The target is a bacterial Tyr recombinase domain-containing protein.

Target sequence: MAQAKTLTQDELNKVLAYIAGRRYALRNRLMLLVSFYAGMRVGEIASLSVGDVMGQDGKVRSEVRLTADQTKGRHPRTVFLPKKLRDELQNYLDMRAVKETKQPLFITSGRRAFSANVLTQHFFWLYKKSGIEGASSHSGRRSFITNLASKGISVRVLASLAGHRSIAVTQRYIDVNDEMKRNAVELI

Starting binder sequence: MYEGLSPEEREELEDTFDEGVEPTNAQLSEMLVALLYFIAVAMGPEDRAEYEQLKAEVVRLLRQPKPDRKELERLVRRGKRFLKRLQ

Backbone model:
Amino acid sequence: MAQAKTLTQDELNKVLAYIAGRRYALRNRLMLLVSFYAGMRVGEIASLSVGDVMGQDGKVRSEVRLTADQTKGRHPRTVFLPKKLRDELQNYLDMRAVKETKQPLFITSGRRAFSANVLTQHFFWLYKKSGIEGASSHSGRRSFITNLASKGISVRVLASLAGHRSIAVTQRYIDVNDEMKRNAVELI
Amino acid sequence: MYEGLSPEEREELEDTFDEGVEPTNAQLSEMLVALLYFIAVAMGPEDRAEYEQLKAEVVRLLRQPKPDRKELERLVRRGKRFLKRLQ
């Protein structure tokens, strides 16, 4: 009951198809992909400014430093943006022609930041309208962690990427099978 | 559903998800630009000619001072069908 569903690639594509061809499609796609590709929590996504993601050279950063005020537990953490996400963020920022780096990265139709509550409800309805049962604002982050765990990323790296203070929390995502062990010994 | 939201916050969710809310001409223009981007990301080499045709029509329409709404709607439908085939 307590855990949000993770999504398969086909389910993610279904949500992306719903977004495409509706209003605010680029913004809504990126809010979704930031959760799936960078593992960000809903409150962190809502809090992002343009300057958090765009450097002084106008380029999207590979690393985003979240301050204590932006995180759930008031512990600063660094979020890493893979190239495919950086490319899409760059296109979005170029199209917005942003002049002030203090502006929110993701703005409502009224040009204000989302609150965490509004964005939580946004994700709930996004998944529901896409036909994805059991998903919530936590699903993207959970899918990010689960996907990396299935690829055999070390538990210390995974905990750091997830911002987990206890490695025991991270261990819940790890499933070890014989194929993984077989593949691992071939790396010697 | 929209409990605990200000009127502006409620309007944001309604504008995004309520199927009874018609897009404005400005919103249709933004949707077209987004569709071109999504198609460009998803297409293969065999789709390039169709993509370039659509892009040319969108650019031509959006350069007009007041793009015709029926033409905006037509191109949105065309872009949606194109993208659906790529999925």

All structures and outcomes here are computed predictions, assessed at the binding interface rather than measured.

## Trial 1: Position 15

What happens to binding when the binder changes from D to A at position 15?

Prediction: It likely goes up. In the binder's first helix, D15 forms a salt bridge with target R23 and a hydrogen bond with target Y24. Alanine keeps only a backbone hydrogen bond to R23, but binder T16 and D18 gain hydrogen bonds to target R27 and R23 respectively. The smaller side chain may let this segment settle better. This variant becomes the reference, the best design so far, on which further mutations build.

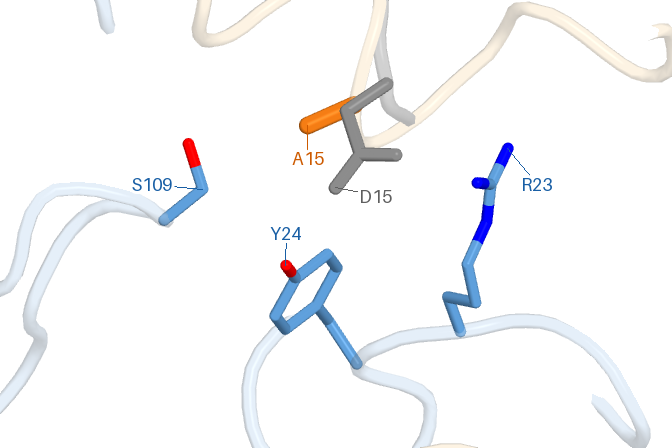
D to A at position 15, with the old side chain gray, the new one orange, and target R23, Y24 and S109 blue. Here and below, any dashes link polar atoms that lie close in one sampled model; the text goes by what most predictions agree on, which may be fewer bonds.

## Trial 2: Positions 16 and 34

Should T to L at position 16, with A to L at position 34, be considered a downgrade from the reference?

Prediction: Yes, a large downgrade. In the reference, binder T16 hydrogen-bonds to target R27, and binder A34 rests against target L26. The variant cannot be placed reliably on the target. Lost hydrogen bonding or added bulk could be responsible, but neither mutation can be singled out.

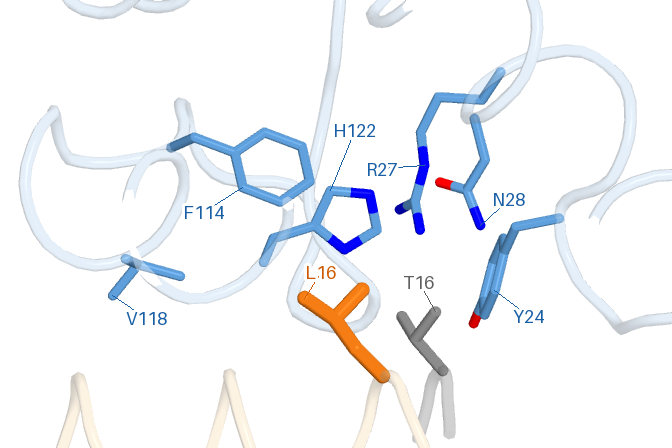
T to L at position 16, with target residues including Y24, R27 and H122.

## Trial 3: Position 9

Is E to R at position 9 likely to make the binder stickier?

Prediction: No, likely less sticky. Both side chains lie against target V118 from the first helix, so the contacts leave the loss unexplained. A positive charge may be less welcome on this arginine-rich target surface.

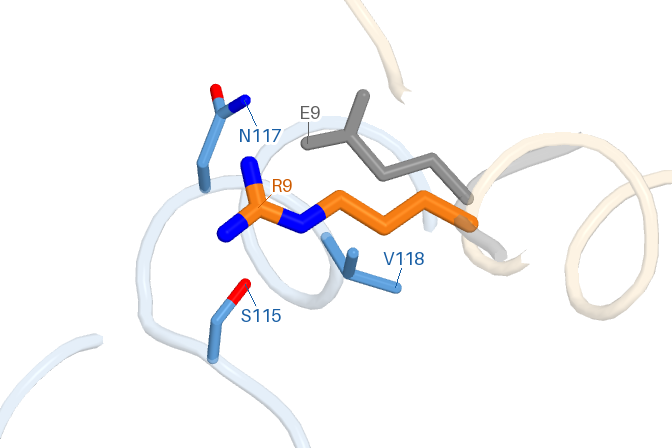
E to R at position 9, with target S115, N117 and V118.

## Trial 4: Positions 21 and 80

What happens to binding with V to D at position 21 and K to S at position 80?

Prediction: It likely falls sharply. Binder V21, in a loop, lies against target R23 and makes a backbone hydrogen bond to it. Binder K80 reaches from the fourth helix to bond with the backbone of target G21. Both replacements only graze these partners, and either loss could explain the result.

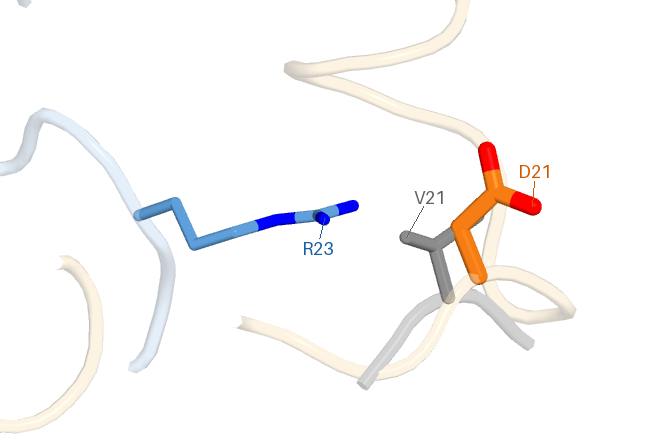
V to D at position 21, with target R23.

## Trial 5: Position 17

Is the variant with F to L at position 17 a downgrade from the reference?

Prediction: Yes, a downgrade. From the first helix, binder F17 nestles among target Y18, H122, W125, L126 and K129. Leucine retains only W125, and the salt bridge from binder E8 to target R112 also disappears. Being hydrophobic seems insufficient in a patch that suits a broad aromatic ring.

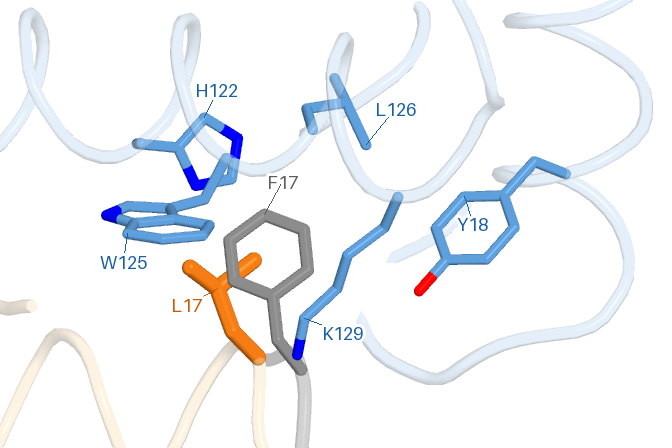
F to L at position 17, with target Y18, H122, W125, L126 and K129.

## Trial 6: Position 17

Is F to W at position 17 likely to make the binder stickier?

Prediction: No, likely less sticky. Tryptophan touches the same target residues as phenylalanine, so its contacts offer no clear explanation. Elsewhere, binder L35 loses target G21 while other contacts form, perhaps because the larger ring shifts the binder. Phenylalanine appears to fit better than either leucine or tryptophan.

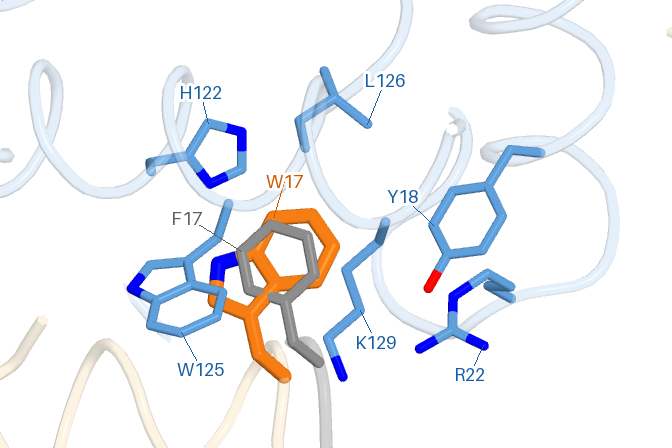
F to W at position 17, with target residues including Y18, H122 and W125.

## Trial 7: Position 12

What happens to binding with E to K at position 12?

Prediction: It likely drops steeply. Binder E12, in the first helix, forms a salt bridge with target R27, hydrogen-bonds to S109 and touches T108, F114 and V118. Lysine gives up this network and puts a positive charge near target R112, which probably repels it.

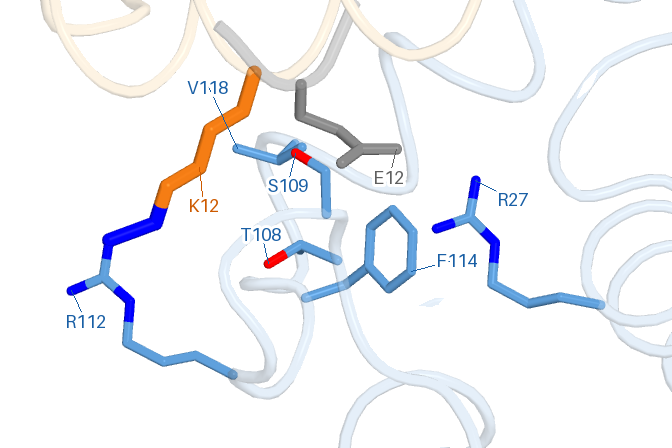
E to K at position 12, with target residues including R27, S109 and R112.

## Trial 8: Position 12

Should E to D at position 12 count as a downgrade from the reference?

Prediction: No, an upgrade. Aspartate preserves the salt bridge to target R27 and the hydrogen bond to the backbone of S109. It still touches target T108, but trades F114 and V118 for Y24. The site seems to favor a negative charge, and the shorter side chain may place it better. The mutation joins A15 in the reference.

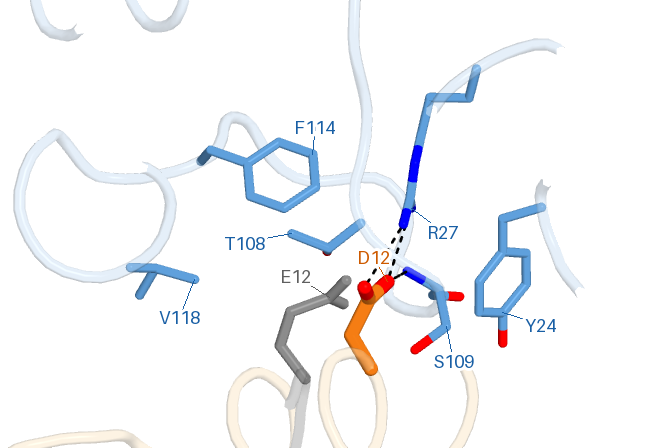
E to D at position 12, with target residues including Y24, R27, T108 and S109.

## Trial 9: Position 55

Is K to R at position 55 likely to make the binder stickier?

Prediction: No, likely unchanged. This position in the third helix makes no lasting target contact with either residue, and its charge stays the same. The reference keeps K55.

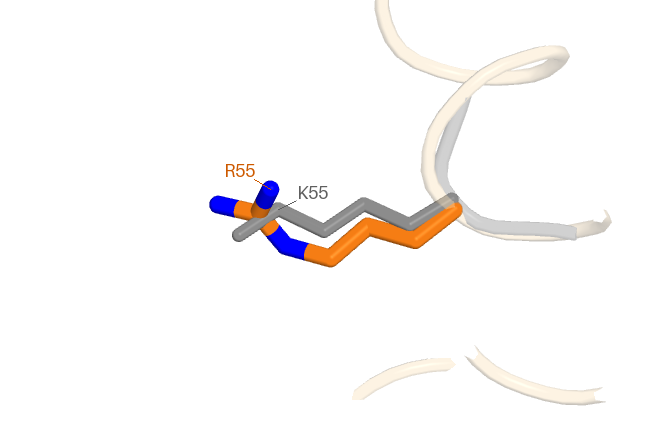
K to R at position 55, with no target residue near enough to draw.

## Trial 10: Position 38

What happens to binding with F to Y at position 38?

Prediction: It likely goes down a great deal. Binder F38, in the second helix, sits against target A20, A25, L26 and R29. Tyrosine keeps A20 and R29 but loses A25 and L26. Its added hydroxyl may fit this largely nonpolar patch poorly in the present arrangement.

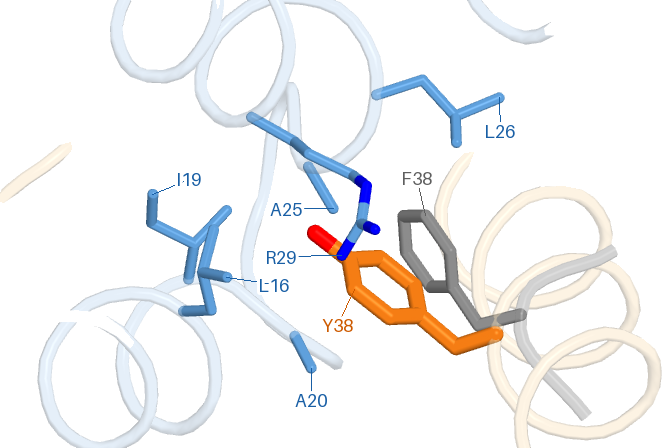
F to Y at position 38, with target residues including A20, A25, L26 and R29.

## Trial 11: Positions 13 and 27

Is L to M at position 13, combined with Q to N at position 27, a downgrade from the reference?

Prediction: Yes, a severe one. Binder M13 keeps leucine's contact with target H122 and adds Q121. In the second helix, the shorter N27 still touches target R23 but lacks glutamine's hydrogen bonds to R23 and Y24. Binder D18 also loses its salt bridges to target R22 and R23. These polar losses may matter, though the mutations' effects cannot be separated.

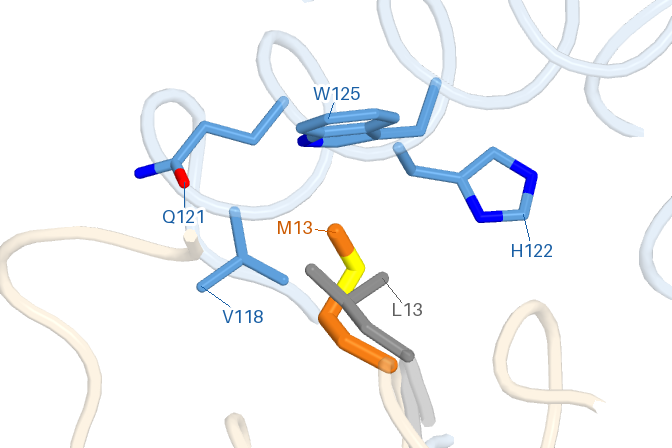
L to M at position 13, with target V118, Q121, H122 and W125.

## Trial 12: Position 2

Is Y to N at position 2 likely to make the binder stickier?

Prediction: No, likely far less sticky. In the binder's opening loop, Y2 leans on target W125, whereas asparagine merely brushes target Q121. Binder D12 also loses its salt bridge to target R27. Removing the ring may unsettle the interface beyond the loop itself.

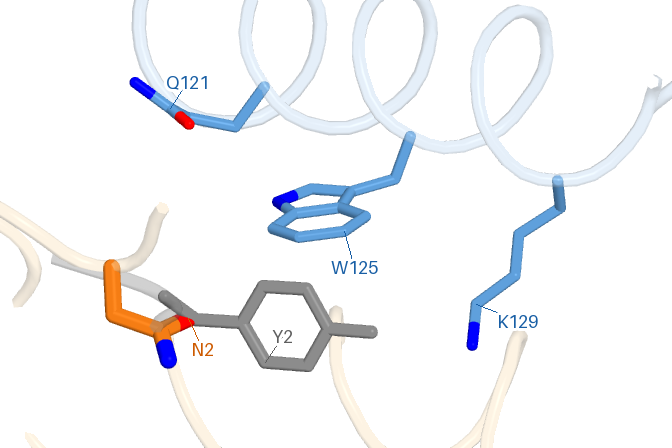
Y to N at position 2, with target Q121, W125 and K129.

## Trial 13: Positions 29 and 38

What happens to binding with S to A at position 29 and F to Y at position 38?

Prediction: It likely goes up. In the second helix, binder S29 has no stable target contact, and alanine only skims target M95. Binder Y38 leaves phenylalanine's patch for target N13, L16 and A17. Binder Y2 loses target W125, and binder D12 loses its bridge to target R27 while gaining a hydrogen bond to T108, suggesting a shifted pose.

Since Y38 alone fares far worse, A29 may permit an arrangement that suits tyrosine, although A29 is untested by itself. Both mutations enter the reference.

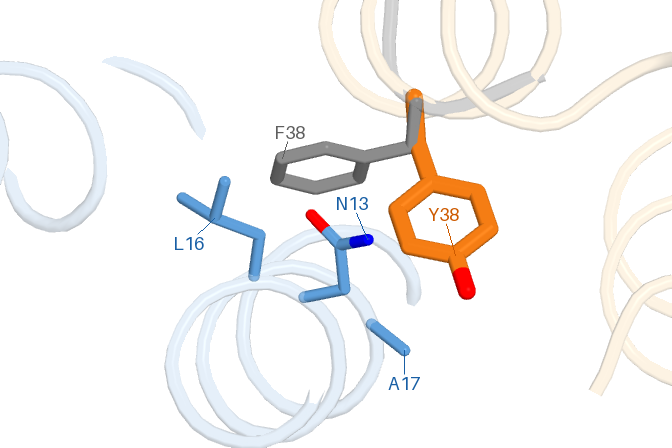
F to Y at position 38, with the old binder laid onto the new pose beside target N13, L16 and A17.

## Trial 14: Position 34

Should A to V at position 34 be considered a downgrade from the reference?

Prediction: Yes, a large downgrade. Binder A34 now lies against target A20 and A25. Valine adds target L26, but hydrogen bonds from binder E9 and D12 to target S115 and T108 disappear as contacts rearrange. A branched side chain may crowd this close approach, consistent with the poor result for the earlier pair containing L34.

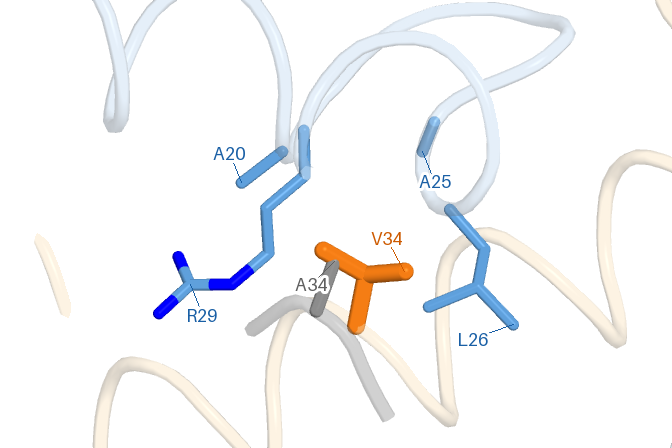
A to V at position 34, with target A20, A25, L26 and R29.

## Trial 15: Position 35

Is L to F at position 35 likely to make the binder stickier?

Prediction: No, likely about the same. Binder L35, in the second helix, touches target A20, and phenylalanine also reaches G21. However, binder V21 and K80 lose hydrogen bonds to target R23 and G21, so gains and losses may cancel. The reference keeps L35.

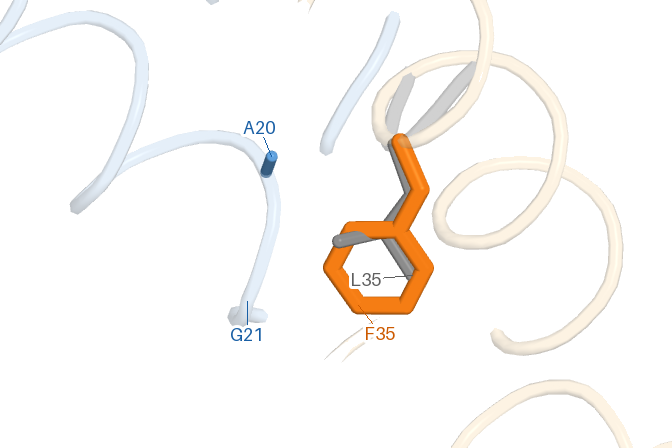
L to F at position 35, with target A20 and G21.

## Trial 16: Positions 35 and 58

What happens to binding with L to Y at position 35 and V to I at position 58?

Prediction: It likely stays put. Like phenylalanine, binder Y35 covers target A20 and G21, and the same hydrogen bonds are lost. Position 58, in the third helix, has no persistent target contact before or after. Neither mutation is kept.

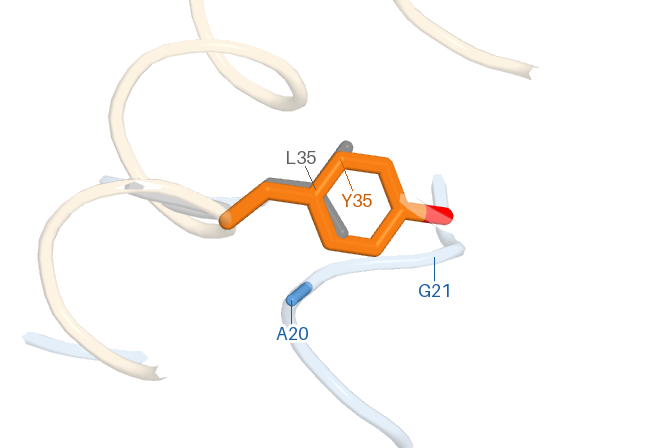
L to Y at position 35, with target A20 and G21.

## Trial 17: Position 21

Is V to E at position 21 a downgrade from the reference?

Prediction: No, essentially a lateral move. Glutamate preserves valine's packing and backbone hydrogen bond with target R23, without adding a salt bridge. Negative charge therefore seems tolerable here, so it may not explain the earlier loss with D21 and S80. The reference keeps V21.

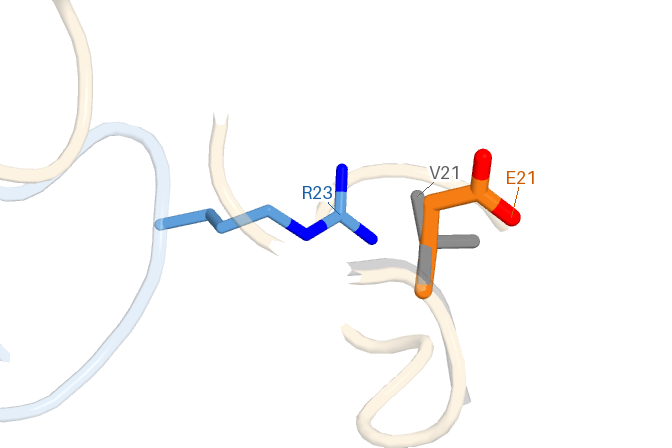
V to E at position 21, with target R23.

## The best design

The best design overall carries E to D at position 12, D to A at position 15, S to A at position 29 and F to Y at position 38. It is predicted to bind far better than the starting binder, with a confidently modelled interface.

Final binder sequence: MYEGLSPEEREDLEATFDEGVEPTNAQLAEMLVALLYYIAVAMGPEDRAEYEQLKAEVVRLLRQPKPDRKELERLVRRGKRFLKRLQ

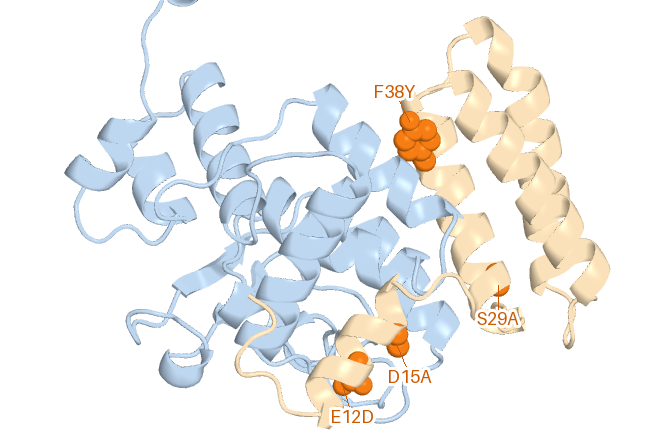
The final complex, with the target pale blue, the binder pale orange and side chains that differ from the start as orange spheres.

## What does this target want from a binder?

Along the binder's first helix, the predictions favor an acid at position 12, preferably aspartate, which finally pairs with target R112 and hydrogen-bonds to the T108 to G110 loop. They also favor a small alanine at 15 and phenylalanine at 17, against target H122, W125, L126 and K129. In the opening loop, tyrosine is preferred to asparagine at 2.

Along the second helix, they favor alanine at 34, close to target A20 and A25, and tyrosine at 38 only together with alanine at 29. Position 35 tolerates aromatic rings, and loop position 21 accepts valine or glutamate against target R23. Binder T16, Q27 and K80 seem worth preserving, though the evidence comes only from paired mutations.

The predictions disfavor positive charge at binder positions 9 and 12, leucine or tryptophan at 17, and extra bulk at 34.